How can a small protein grip a surface that is mostly greasy but edged with charges and exposed backbone? It must cover the hydrophobic side chains while giving partners to any polar groups it buries. Here that surface belongs to a Bacillaceae transcriptional regulator with an XRE-family HTH domain, and the binder is an 89-residue minibinder. All structures and binding outcomes below are computed predictions, not measurements.

Target sequence: MLDFEEMKLGRFFEDLRRMHRKSQDDLQTDANLDRRTISNLENDKTKPSFETLVKLACAYDMLPSELFLEMEKRTNLLECLKKNNTESE

Starting binder: MKSLDELFWEFIFALFRVRRNEDYTLEDIERFAYEQKRKFVEYVDRVLDDDDDDDDDDELFEMLKAFLAMMRGMFERLFKRLRRLESSQ

Predicted complex (target, then binder):
């Protein structure tokens, strides 16, 4: 099982938001997401749902696949997957 | 019953498993695409079987379109990456 804190997705979401020059309040409005949801994602407290990722992609004028590739590029997700697979076997 | 979020994260982990293999091949992409398309179709079939719920089909349809677009985008990027790796020879 993957630990979202080890994947460092929260930093990715915060950096992406800042790159688009949005406050958390701006993103809450633009993505139609609760501020608590945004805060939890940025603090590595929750795994993003598919709906949440779609809403974020729309707010950033990105395709979901584009958002997801940025997540892969900017996080250690591949290393976390490799590590967890080895330990699971 | 598997949720859309579970299907999404299973897709993501399977995608990363393919991408972390530096020697992945066209066959690996085709197998990955076939398996994920089959899982998506099975999910859609289940959801349509249970569509006796309320009339909020527009939101469901938007989520299904977004999921399909994500899968197509990721398949395309795997092909493009493979072509770049092979053409560097």
């Amino acid at each position: 099982m993957l630990d979202f804190e080890e994947m460092k997705l929260g930093r990715f979401f915060e950096d992406l938001r800042r790159m688009h020059r949005k406050s958390q309040d701006d993103l809450q409005t633009d993505a139609n997401l609760d501020r608590r949801t945004i805060s939890n994602l940025e603090n590595d407290k929750t795994k993003p749902s598919f709906e949440t990722l779609v809403k974020l992609a729309c707010a950033y004028d990105m395709l979901p696949s584009e958002l997801f590739l940025e997540m892969e590029k900017r996080t250690n997700l591949l290393e976390c997957l490799k590590k967890n697979n080895t330990e699971s076997e | 019953m598997k949720s859309l979020d579970e299907l999404f994260w299973e897709f993501i982990f399977a995608l990363f498993r393919v991408r972390r293999n530096e020697d992945y091949t066209l066959e690996d992409i085709e197998r990955f695409a076939y398996e994920q398309k089959r899982k998506f179709v099975e999910y859609v079939d289940r959801v349509l079987d249970d569509d006796d719920d309320d009339d909020d089909d527009d939101e469901l349809f938007e989520m299904l379109k977004a999921f399909l677009a994500m899968m197509r985008g990721m398949f395309e990027r795997l092909f493009k990456r493979l072509r770049r790796l092979e053409s560097s020879q």

The binder meets the target through helices 1 and 3. Every change is made to the binder, and each variant is built on and compared with the best design so far.

## Variant 1

Problem: Is L4I/I12L predicted to damage the interface?

Solution: No, binding likely holds. In helix 1, Ile4 touches target Phe50 as leucine did, but Leu12 loses isoleucine's steady contact with target Phe68. Binder Trp9 also loses a hydrogen bond, so the contacts do not explain the tie. Neither change is kept.

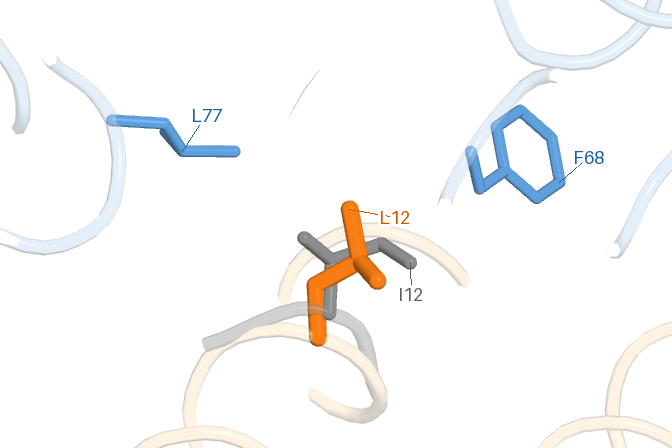
I12L near target Phe68 and Leu77, with the old side chain gray, the new one orange and target residues blue. Dashes in these pictures mark polar contacts in a single prediction; the text counts only contacts that most of the models share.

## Variant 2

Problem: What is the expected binding outcome of R19M/A66S?

Solution: Probably unchanged binding. Neutral Met19 gives up arginine's salt bridge to target Glu72. In helix 3, Ser66 retains target Phe50 but loses Val54. The salt bridge seems dispensable in this pairing, and the variant is set aside.

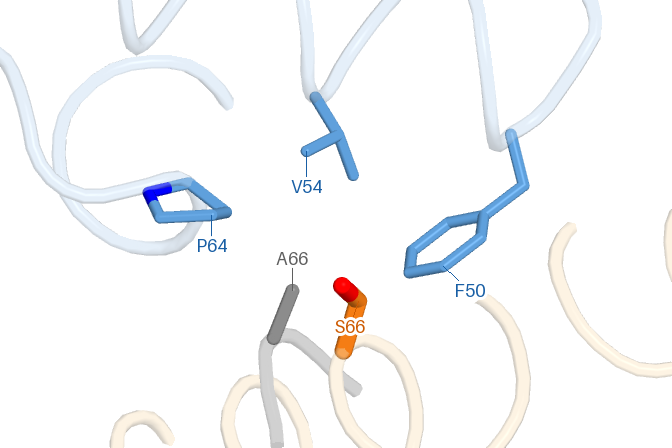
A66S beside target Phe50, Val54 and Pro64.

## Variant 3

Problem: Does F16L/M74L sacrifice predicted binding strength?

Solution: No, predicted strength improves. Leu16 in helix 1 keeps phenylalanine's contacts with target Leu77 and Leu81 and adds Phe68 and Glu72. Leu74 in helix 3 adds target Leu69 to methionine's Ser65 and Phe68. Leucine may fit these largely hydrophobic patches more closely, though neither change can be credited alone. Both are carried forward.

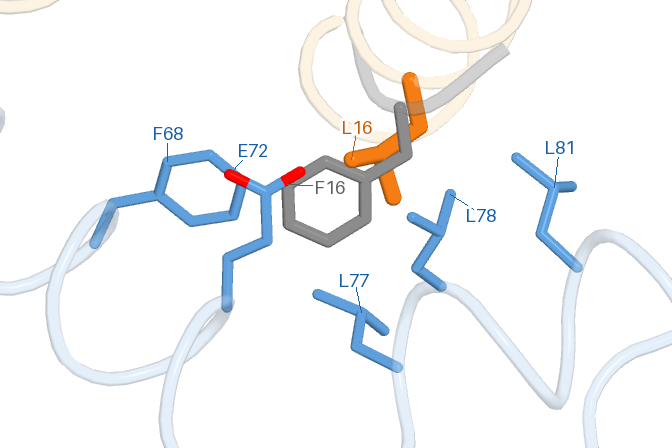
F16L among target Phe68, Glu72, Leu77, Leu78 and Leu81.

## Variant 4

Problem: After A66S/F67Y, is the binder predicted to attach better?

Solution: No, about as before. Both helix 3 positions still touch target Phe50, and Ser66 retains Val54. The added hydroxyls seem tolerated but find no hydrogen bond to the target. Neither is kept.

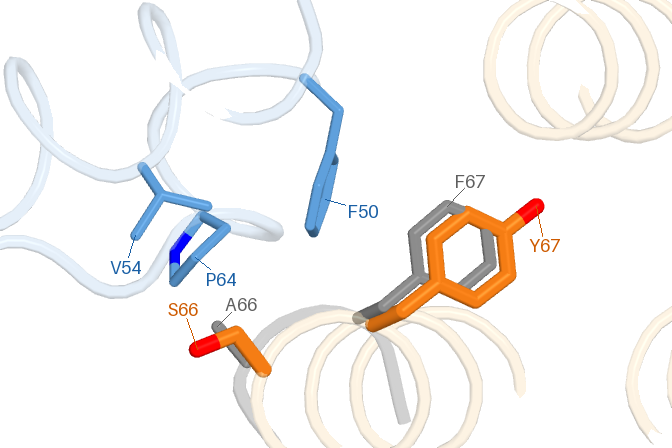
A66S and F67Y near target Phe50, Val54 and Pro64.

## Variant 5

Problem: Is F13E predicted to damage the interface?

Solution: No, it likely benefits binding. Binder Phe13 simply rested against target Leu2. Glu13 touches both Met1 and Leu2 and hydrogen-bonds to the Leu2 backbone. A carboxylate can accept bonds from exposed backbone NH groups, which probably suits this N-terminal loop better than a ring does. F13E is kept.

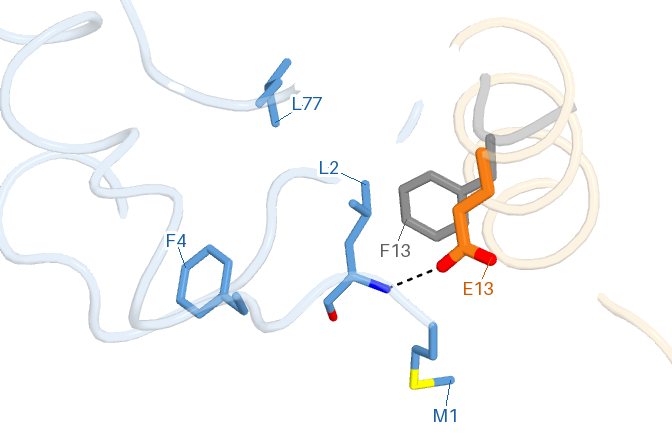
F13E near target Met1, Leu2, Phe4 and Leu77.

## Variant 6

Problem: What is the expected binding outcome of F8I/E13K?

Solution: Probably greatly diminished binding. The binder cannot be placed reliably, so its new contacts are unknown. The changes remove the helix 1 ring that lay against target Phe50 and Leu53, and the carboxylate bonded to the target's backbone. Either loss could matter, and both changes are dropped.

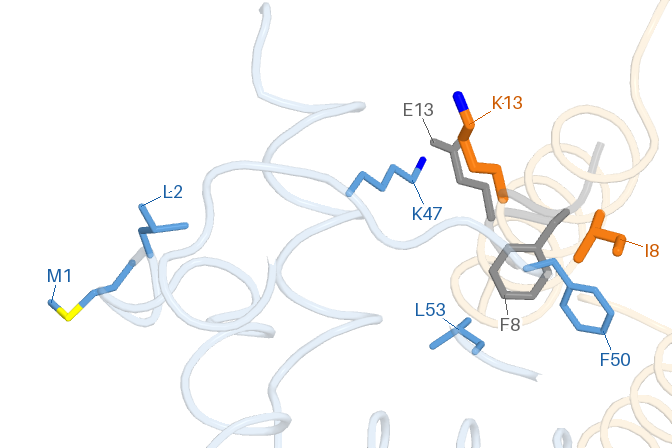
E13K and F8I with target Met1, Leu2, Lys47, Phe50 and Leu53.

## Variant 7

Problem: Does D5W sacrifice predicted binding strength?

Solution: Yes, predicted strength falls sharply, and no trustworthy bound arrangement emerges. Binder Asp5 sat against target Ser49 and hydrogen-bonded to the Phe50 backbone. Bulky tryptophan cannot accept that bond through its side chain, a plausible cause. Asp5 stays.

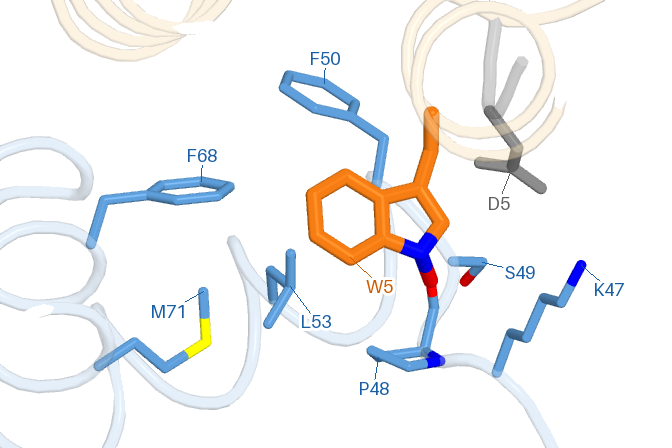
D5W near target Lys47, Pro48, Ser49 and Phe50.

## Variant 8

Problem: After F8W, is the binder predicted to attach better?

Solution: No, it is expected to attach less well. Trp8 keeps target Phe50 and Leu53 and reaches Phe68, while binder Glu13 loses target Met1. The larger ring may nudge helix 1 out of position despite its added contact. Phe8 stays.

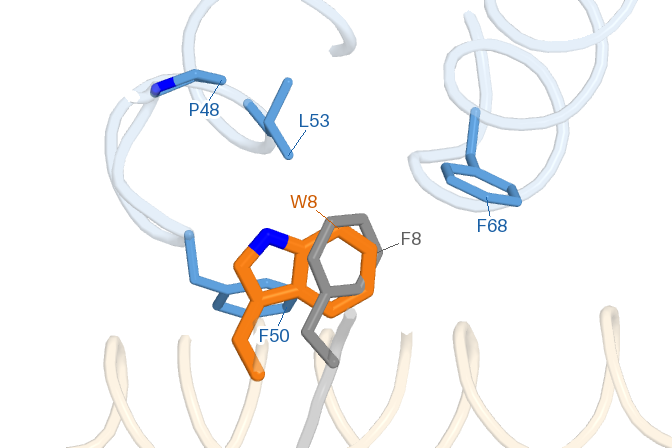
F8W among target Pro48, Phe50, Leu53 and Phe68.

## Variant 9

Problem: Is L16I predicted to damage the interface?

Solution: Yes, binding likely suffers badly. In the best design so far, Leu16 leans on target Glu72; Ile16 meets Leu77 and Leu81 instead. Binder Glu13 loses target Met1, and binder Leu74 loses Ser65. Branching next to the backbone, absent from leucine and phenylalanine, may disturb how the helix sits. Leu16 stays.

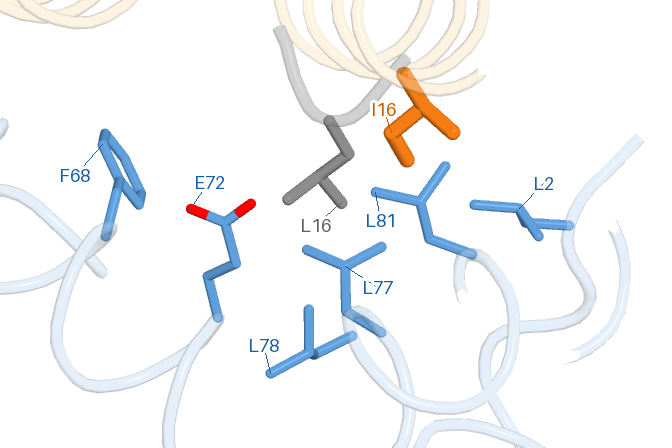
L16I near target Phe68, Glu72, Leu77 and Leu81.

## Variant 10

Problem: What is the expected binding outcome of F8I alone?

Solution: Probably much weaker binding. Ile8 retains target Phe50 but no longer reaches Leu53, and binder Leu4, Trp9 and Leu15 also lose contacts. With tryptophan apparently too large and isoleucine too short, phenylalanine's size and flat shape seem to matter. This change could by itself account for variant 6, and it is discarded.

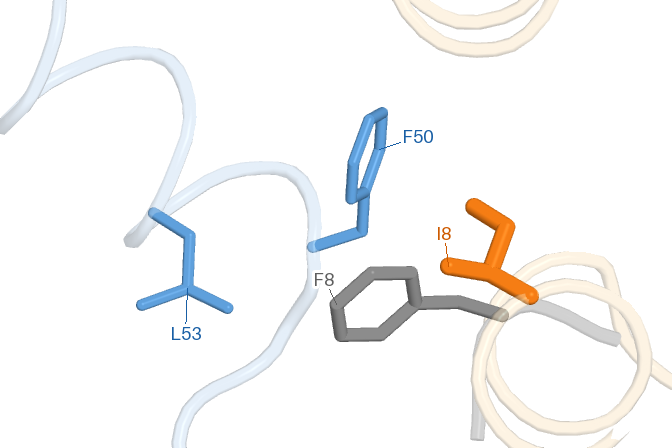
F8I beside target Phe50 and Leu53.

## Variant 11

Problem: Does E13R/R20Y sacrifice predicted binding strength?

Solution: Yes, some predicted strength is lost. Arg13 abandons target Met1 and Leu2, including the backbone bond, and only grazes Leu81. Tyr20 settles against target Leu78 and Lys82, where arginine only brushed Leu78 and Asn85. Binder Glu59 also approaches the like-charged target Glu51. The lost bond is one possible cause, and neither change is kept.

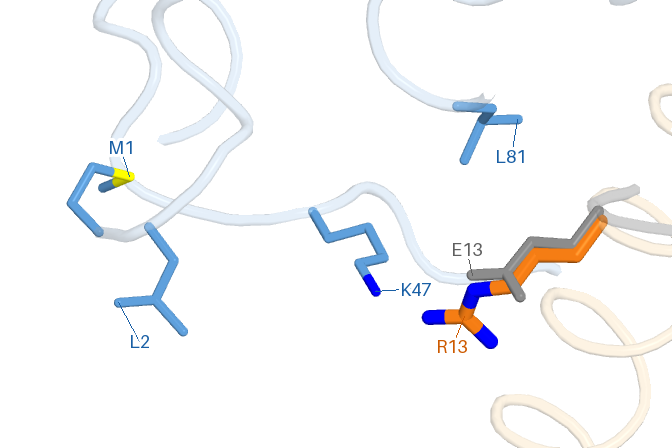
E13R with target Met1, Leu2, Lys47 and Leu81.

## Variant 12

Problem: After D5P/R19T, is the binder predicted to attach better?

Solution: No, it is expected to attach far less well, and its placement is uncertain. Proline removes the carboxylate bonded to the target Phe50 backbone and may distort helix 1. Threonine removes the salt bridge to target Glu72. Variants 2 and 7 cast more suspicion on position 5, without settling it. Both changes are dropped.

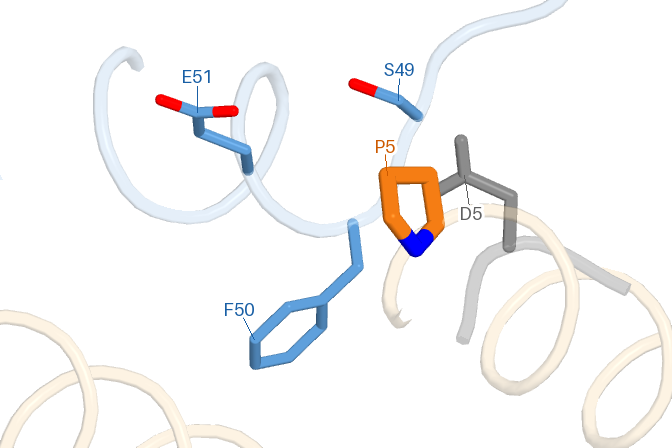
D5P beside target Ser49, Phe50 and Glu51.

## Variant 13

Problem: Is L15Y/G73A predicted to damage the interface?

Solution: No, binding likely gains. Tyr15 in helix 1 keeps leucine's contact with target Phe68 and adds a hydrogen bond to Glu72, suiting a spot where greasy and charged surfaces meet. Ala73, like glycine, only skims target Ser65, but may steady helix 3. Their separate effects are unknown, and both are carried forward.

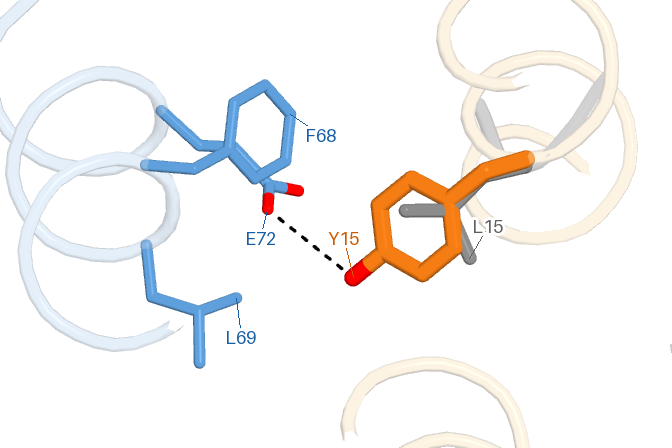
L15Y near target Phe68, Leu69 and Glu72.

## Variant 14

Problem: What is the expected binding outcome of F8L/F67L?

Solution: Probably diminished binding. Both leucines touch target Phe50, as the rings did, but Leu8 misses Leu53. This echoes F8I, although F67L may contribute. Both phenylalanines stay.

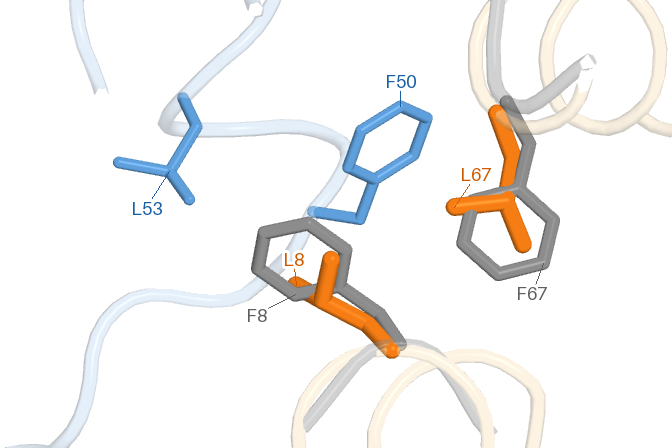
F8L and F67L with target Phe50 and Leu53.

## Variant 15

Problem: Does W9Y sacrifice predicted binding strength?

Solution: No, predicted strength is preserved. Tyr9 in helix 1 has less contact with target Leu2 and Pro48, but retains Phe4, Lys47 and the hydrogen bond to the Pro48 backbone. An aromatic hydrogen-bond donor may be enough here. With no gain, Trp9 stays.

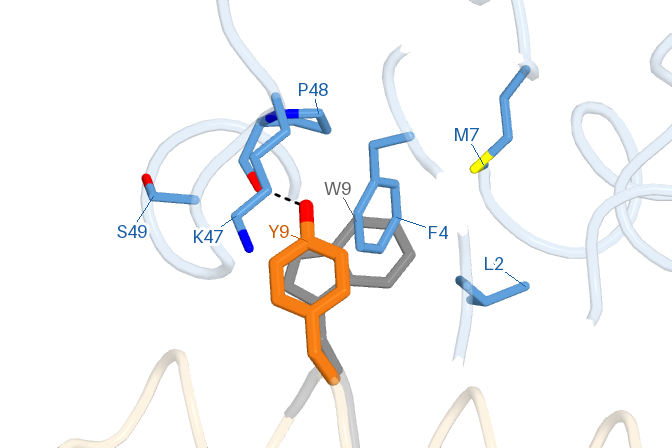
W9Y near target Leu2, Phe4, Lys47 and Pro48.

## Variant 16

Problem: After E13H/R19K, is the binder predicted to attach better?

Solution: No, it is expected to attach more weakly. His13 preserves the bond that Glu13 by now makes to the target Met1 backbone, and trades Leu81 for Leu2. Lys19 keeps the salt bridge to target Glu72 but loses Leu78. With both polar links intact, the contacts do not clearly explain the decline. Neither change is kept.

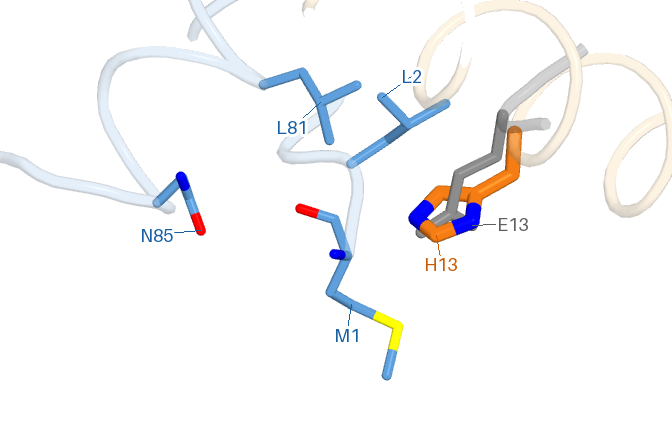
E13H with target Met1, Leu2, Leu81 and Asn85.

## The resulting design

The overall best is variant 13, carrying F13E/L15Y/F16L/G73A/M74L. It is predicted to bind far better than the starting design, with a confidently modelled interface.

Final binder: MKSLDELFWEFIEAYLRVRRNEDYTLEDIERFAYEQKRKFVEYVDRVLDDDDDDDDDDELFEMLKAFLAMMRALFERLFKRLRRLESSQ

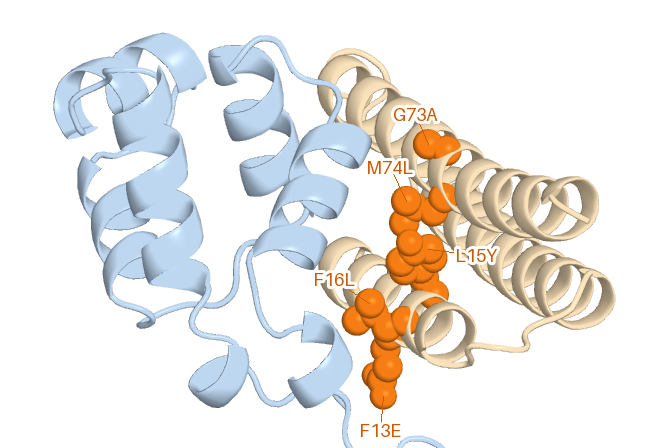
The final complex, with the target pale blue, the binder pale orange and side chains that differ from the start as orange spheres.

## What this target wants

The predictions favor a closely fitted hydrophobic center. Binder Phe8 covers target Phe50 and Leu53, while Leu16 lies against target Leu2, Leu77 and Leu78. From helix 3, Ala66 and Phe67 flank target Phe50, and Met70 and Leu74 join Ile12 of helix 1 around target Phe68.

At the edges, they favor hydrogen bonds to the target's backbone: Asp5 to Phe50, tryptophan or tyrosine at position 9 to Pro48, and Glu13 to the N-terminus. Binder Tyr15, tested only alongside Ala73, bridges target Phe68 and Glu72. Binder Arg19 also pairs with Glu72, but appears less essential.

They disfavor resizing Phe8, putting isoleucine at position 16 and replacing Asp5 with tryptophan. Proline at position 5 and lysine, arginine or histidine at position 13 also look risky, although each was tried only with another change.